The site on this bacterial FeoA family protein posed a mixed chemical problem: hydrophobic side chains lay among charged and polar ones, across helices and an adjoining strand, and a nanobody had to accommodate both kinds. All structures and binding effects described here were computed, and none was measured.

Target sequence: MAELKLDDLRTGEKGKIVKILGNGSFRIRLMELGFVPGAEVKVVRYAPLKDPVEYEIKGYHITLRHEEAAQILVKKLD

Starting nanobody: EVQLQASGGGLVQAGGSLRLSCAASGSGYRVASGAWYRQSPGKERELVAKSVGGRITYADSVKGRFTISNDAAKNTVDLQMNSLKPEDTAVYYCNAVLAPRDPRLHFLVNVWGQGTQVTVSS

A model of the two together, with the target as the first chain:
């Protein structure tokens, strides 16, 4: 199973969270929102200019820019 | 954890008023935009009012009777409903876009509250 960055996933694809890179407040806040190892995340849609991207996790949606999503490692789910 | 808690529903006579309130929990977030929707039995959920950056939109059926507002101090999205009619009977749902209070963070969270029943008797 190859690890990918979350921003490598396309609309409708799902991933299982492996970890969040870095040690800043971004990591802490996303972990509080449920971005923890094993959690499932789904790509809902790309904005018209392909940035930012809307994701679904834990029943709610979060909008991340590519540079933010690139800090999240996932394993792609089929 | 982030949640929206809706309150203020209930039973009221036609011509009466109710105020719905939707409070965002989680000390690290502020309401950036908010909306109220409603759903009657057998009908699709419809937009009632939304407030985005001071731009306010109302459904035609509620114009002049309902007022949406944000309260930054309480971190709520409120809906004042006046001159209520039986056709306003529905489950009302709030929706908000929350922004981190930390100015270094730029992600946005879209959250729905639980429904609150509004019943208007004739």

Residues were numbered sequentially along each chain, without an antibody numbering scheme. The starting nanobody bound through CDR3 in the model. Its Asp102 hydrogen-bonded to target Ser25, Leu105 rested on Ser25 and Phe26, and Phe107 lay against Phe26, Arg29, Leu30, Leu33, Ile62 and Leu64. Binder Leu108 and Asn110 made backbone-to-backbone hydrogen bonds with target Thr63 and His61, while Val109 touched Tyr60. Every substitution was made in the binder and judged against the current lead, initially this design.

With Leu105→Asp, the binder was predicted to grip the target far more loosely. No reliable pose emerged. Leucine had covered target Ser25 and Phe26, and a short, charged side chain was probably a poor partner for that aromatic ring.

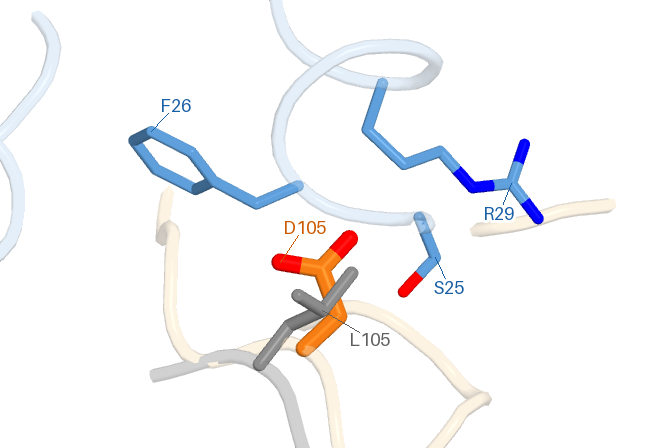
Leu105→Asp overlaid on the lead's pose near target Ser25, Phe26 and Arg29, with the old side chain gray, the new one orange and target residues blue. In every panel, a dashed line is a polar contact in that particular model; the discussion ignores those that don't recur across predictions.

The model estimated that Leu105→Val + Phe107→Asn sharply diminished binding. The mutant could not be placed with confidence. Shortening one hydrophobic side chain and making the other polar plausibly stripped the cover from target Phe26 and its neighbors, although the two effects were not separable.

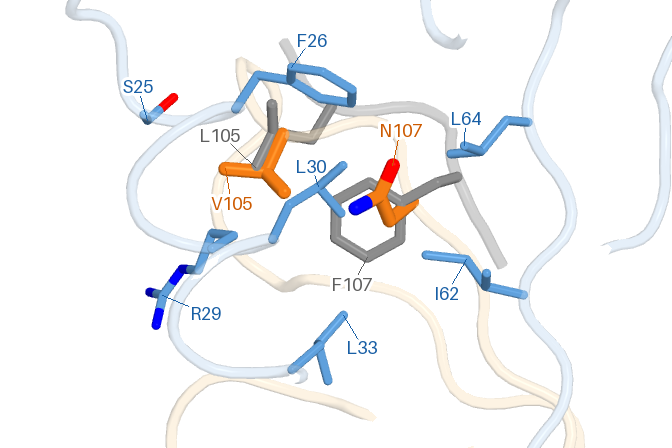
Leu105→Val + Phe107→Asn overlaid on the lead's pose near target Phe26, Leu30, Ile62 and Leu64.

For Leu108→Gly, the predicted outcome was a loss of affinity. The backbone hydrogen bond to target Thr63 survived, so the contacts did not explain the loss. Glycine's flexibility may have made this stretch costlier to hold in place.

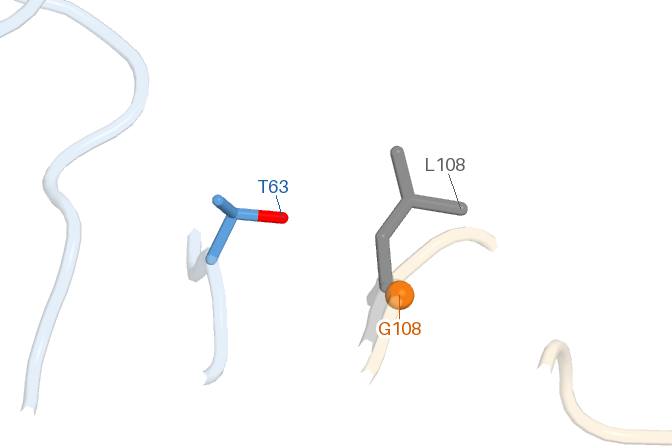
Leu108→Gly beside target Thr63.

Adding Leu105→Val + Asn110→Arg was expected to make binding weaker. The pose became uncertain. Valine may have reached target Phe26 less well, or the long, charged arginine may have disturbed the pairing with His61.

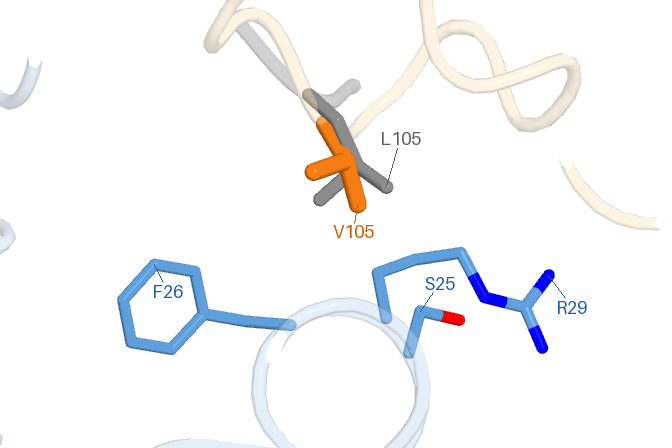
Leu105→Val near target Ser25, Phe26 and Arg29.

Leu105→Trp + Phe107→Trp was evaluated, and the computed effect on binding was unfavorable. Both tryptophans kept the old contacts, and Trp107 also reached target Glu68. Binder Tyr29 and Val111 picked up target Leu33 and Tyr60, respectively. These extra contacts did not account for the decline, but the larger rings may have fitted less comfortably.

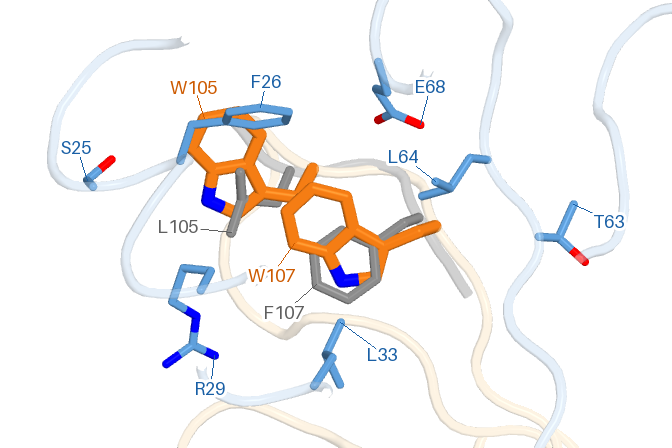
Leu105→Trp + Phe107→Trp near target Phe26, Leu33, Leu64 and Glu68.

In this model, Leu105→Phe + Phe107→Thr appeared to leave the binder much worse at binding. It yielded no dependable pose. A small, polar threonine seemed unlikely to replace the ring that had spanned the target's hydrophobic patch, though Phe105 could also have contributed.

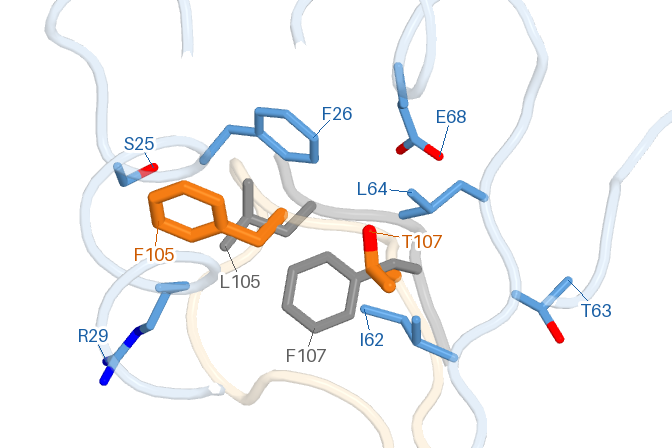
Leu105→Phe + Phe107→Thr overlaid on the lead's pose near target Phe26, Ile62 and Leu64.

Once Leu108→Tyr + Asn110→Ser was introduced, the predicted grip tightened. Both backbone bonds, to target Thr63 and His61, persisted. Binder Val2 gained packing and a backbone hydrogen bond with target Tyr60, and binder Tyr29 bonded to the backbone of target Arg29, while Phe107 lost Leu33. Tyrosine suits extended strands and may have steadied the pairing, but neither substitution could be credited alone. This mutant became the current lead.

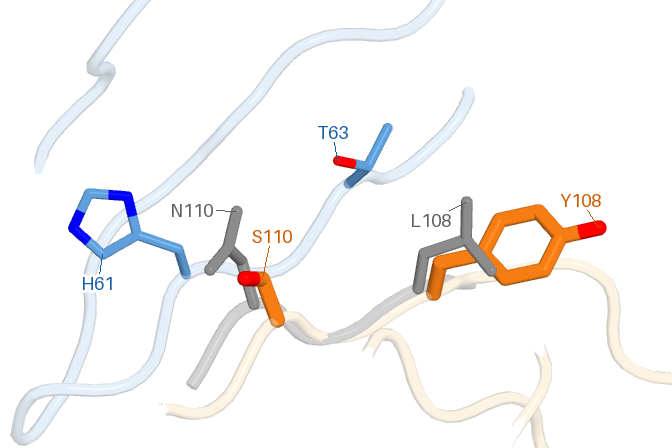
Leu108→Tyr + Asn110→Ser beside target His61 and Thr63.

The model estimated that Leu105→Ile boosted binding. Isoleucine still lay on target Ser25 and Phe26. Around it, binder Pro100 gained target Arg29, His106 gained a backbone hydrogen bond to Glu68, and Phe107 recovered Leu33. The Asp102 bond to Ser25 and Val2 packing on Tyr60 were lost. Branching nearer the backbone perhaps reseated the loop while preserving hydrophobic bulk. Ile105 was carried forward.

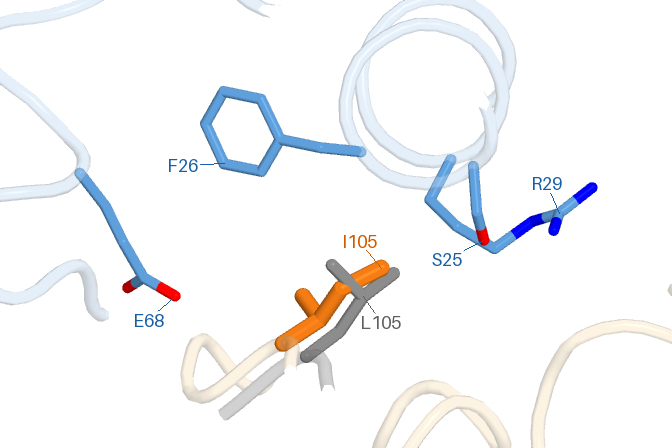
Leu105→Ile near target Ser25, Phe26, Arg29 and Glu68.

For Val52→Ala, the prediction was essentially no change in affinity. Neither side chain at this CDR2 position made steady contact with the target, which likely explained the indifference. The lead kept its valine.

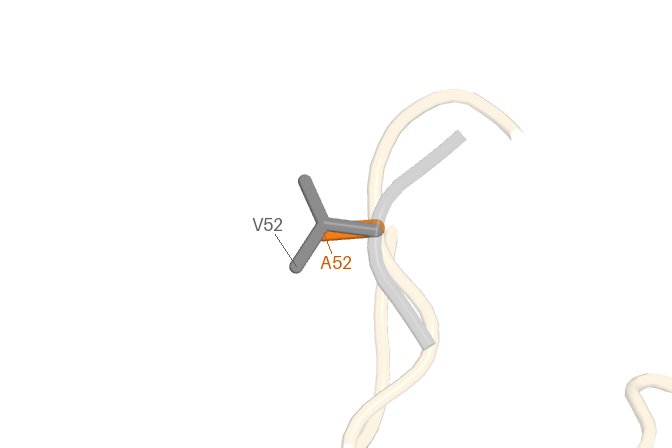
Val52→Ala, with no target residue close enough to draw.

Adding Gly28→Glu + Ile105→Arg was expected to make binding much weaker. No convincing pose was found. Gly28, in CDR1, had only grazed target Arg29. Glutamate might have crowded that spot, while Arg105 would have replaced the hydrophobic contact on Phe26 with a positive charge near target Arg29.

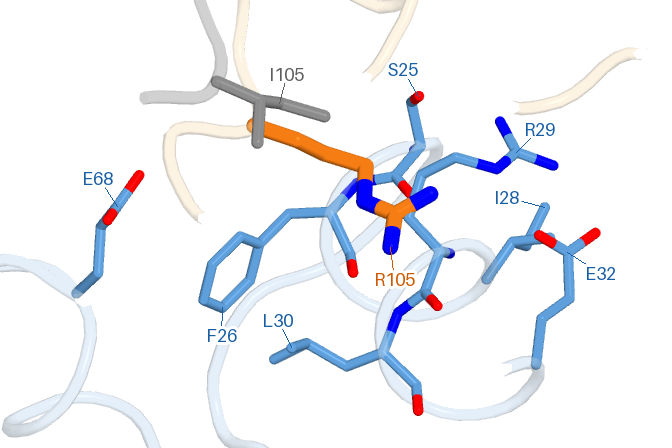
Ile105→Arg overlaid on the lead's pose near target Ser25, Phe26 and Arg29.

Tyr29→Phe + Ser110→Asn was evaluated, and the predicted effect was strongly unfavorable. Binder Phe29 touched target Arg29 and Leu33 but lacked the hydroxyl to hydrogen-bond with the Arg29 backbone. Asn110 kept the bond to His61, and binder Glu1 gained a backbone bond with target Glu32. The missing hydroxyl was a plausible cause, but so was the return to asparagine.

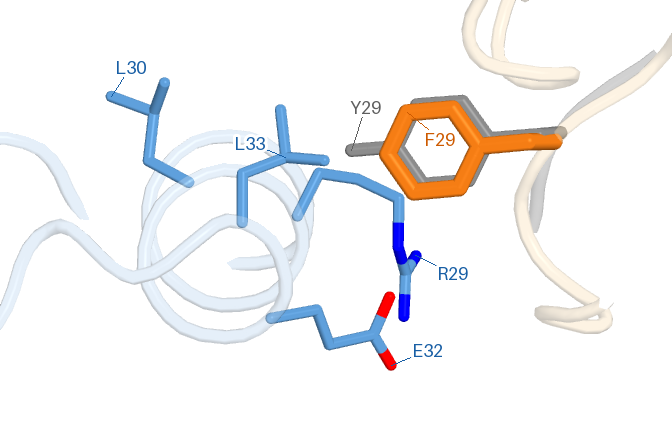
Tyr29→Phe near target Arg29, Glu32 and Leu33.

In this model, His106→Tyr + Val109→Tyr appeared to leave the binder far poorer at binding. Its placement was unreliable. His106 had rested on target Arg65 and bonded through its backbone to Glu68, while Val109 had nestled among Leu33, Tyr60 and Ile62. Either tyrosine may have been too large, particularly in valine's space.

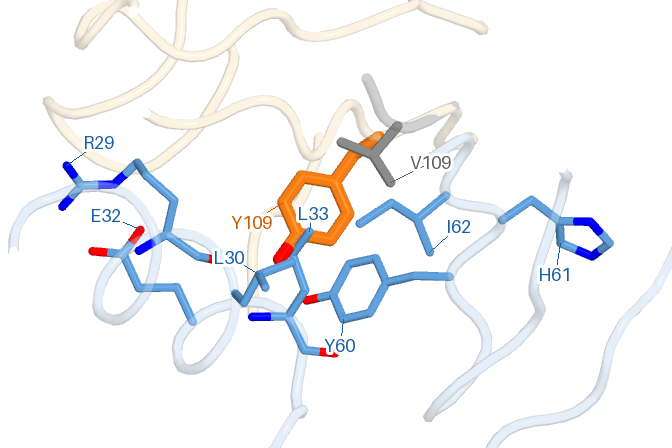
Val109→Tyr overlaid on the lead's pose near target Leu33, Tyr60 and Ile62.

With His106→Asp, the binder was predicted to hold the target far more loosely. Again the pose was unresolved. Although aspartate could in principle pair with target Arg65, it removed the ring that had lain there and probably brought negative charge too near Glu67 and Glu68.

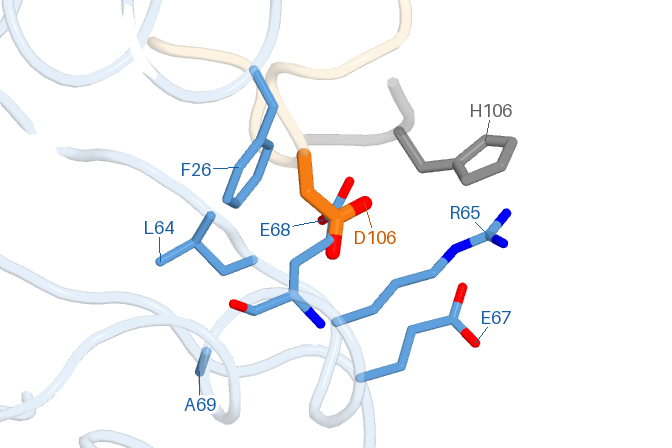
His106→Asp overlaid on the lead's pose near target Arg65, Glu67 and Glu68.

The model estimated that Gly28→Tyr greatly diminished binding. Where glycine had hardly met the target, tyrosine hydrogen-bonded to Ser25 and lay against Arg29. However, binder Tyr29 lost its bond to the target Arg29 backbone, and Pro100 lost its packing on the same residue. The new ring apparently displaced more useful contacts than it made.

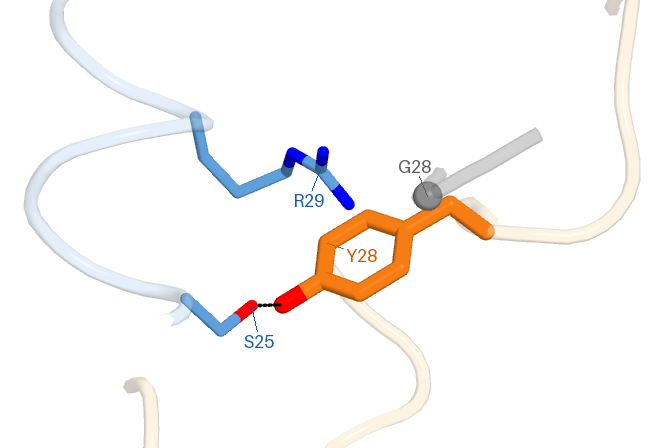
Gly28→Tyr near target Ser25 and Arg29.

For Pro100→Asn + Ile105→Leu, the predicted outcome was a large loss of affinity. Asn100 hydrogen-bonded to target Arg29 where proline had packed, and Leu105 touched Arg29 as well as Ser25 and Phe26. Binder His106 and Phe107 both lost backbone bonds to target Glu68. This fitted the earlier preference for isoleucine, and removing proline may also have loosened the loop.

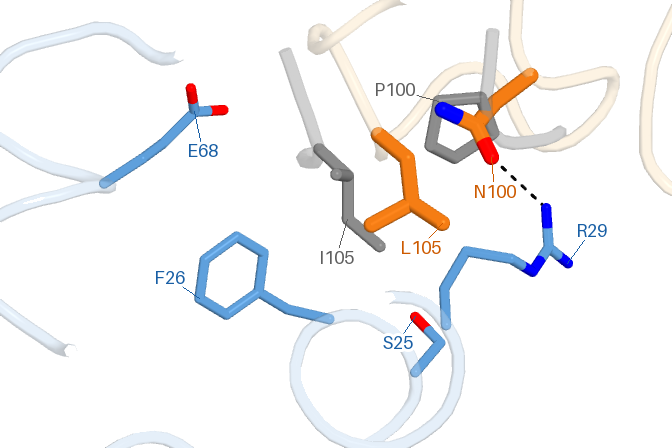
Pro100→Asn + Ile105→Leu near target Ser25, Phe26, Arg29 and Glu68.

Adding Tyr29→Trp + Val31→Ile was expected to make binding tighter. Binder Trp29 gave up the bond to the target Arg29 backbone but covered Arg29 and Leu33 and hydrogen-bonded to Glu32. Binder Asp102 gained packing on target Ser25, and Phe107 traded Leu33 for Glu68. Position 31 made no steady contact before or after. The indole, both a broad surface and a hydrogen-bond donor, was the likelier contributor, though it was not tested alone. Both substitutions entered the current lead.

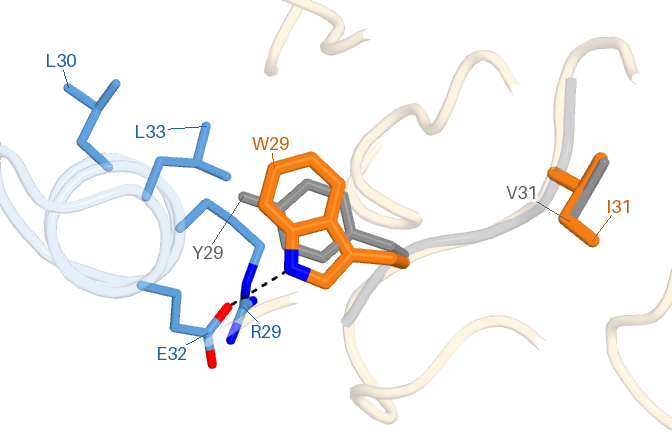
Tyr29→Trp + Val31→Ile near target Arg29, Glu32 and Leu33.

Gly28→Thr was evaluated, and the computed effect on binding was strongly unfavorable. Even this modest side chain left no trustworthy pose. That suggested there was little room beside target Arg29, or that CDR1 needed a backbone shape only glycine adopts easily.

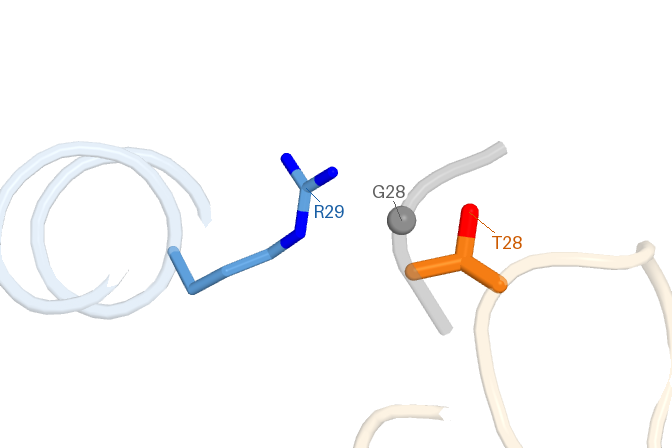
Gly28→Thr overlooking target Arg29.

In this model, Gly28→Arg + Asp102→Trp appeared to leave the binder much worse at binding. No pose could be assigned with confidence. Arginine removed the glycine and put a like charge near target Arg29, while tryptophan added bulk where Asp102 had touched Ser25. Either could have been responsible.

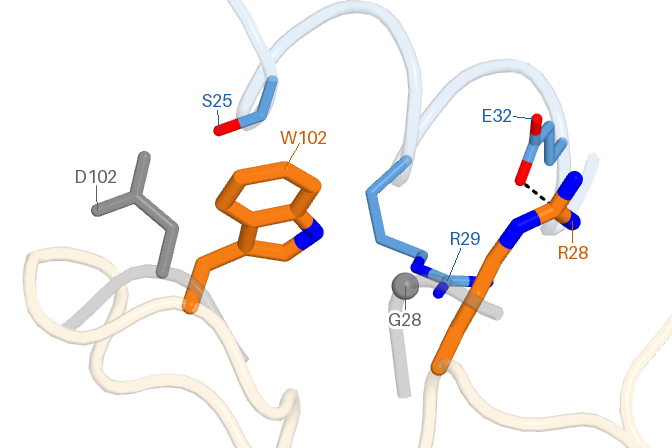
Gly28→Arg + Asp102→Trp near target Ser25, Arg29 and Glu32.

The best design overall carried Tyr29→Trp + Val31→Ile + Leu105→Ile + Leu108→Tyr + Asn110→Ser. It was predicted to bind far better than the starting nanobody, with a confidently modelled interface.

Final nanobody: EVQLQASGGGLVQAGGSLRLSCAASGSGWRIASGAWYRQSPGKERELVAKSVGGRITYADSVKGRFTISNDAAKNTVDLQMNSLKPEDTAVYYCNAVLAPRDPRIHFYVSVWGQGTQVTVSS

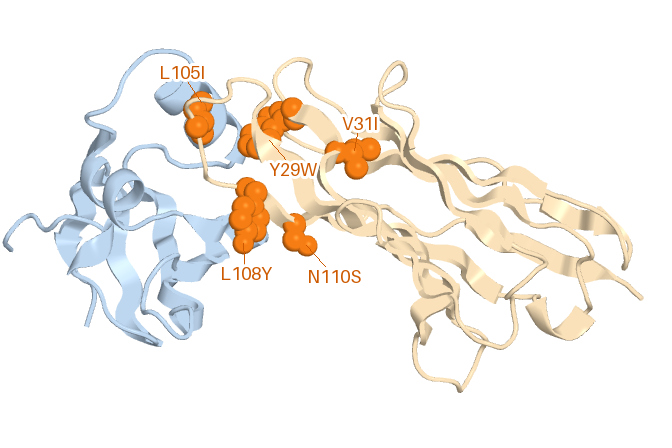
The final complex, with the target pale blue, the binder pale orange and side chains that differ from the start as orange spheres.

The predictions favored a CDR3 that combined fitted hydrophobic packing with backbone hydrogen bonds. Binder Ile105 covered target Ser25 and Phe26, Phe107 spanned Phe26, Leu30, Ile62 and Leu64, and compact Val109 sat among Leu33, Tyr60 and Ile62. Tyr108 and Ser110 paired with the target strand at Thr63 and His61, with Tyr108 also packing on Thr63. His106 suited target Arg65, and the backbones of His106 and Phe107 bonded to Glu68. Around this core, the predictions favored Pro100 against target Arg29, an aromatic hydrogen-bond donor at binder position 29, and glycine at 28.

They disfavored charge at binder position 105, aspartate at 106, glycine at 108 and every side chain tried at 28. Mutants with small polar residues at 107, or bulkier rings at 107 or 109, also fared worse, though always alongside another substitution. Added contacts alone were no sign of better predicted binding.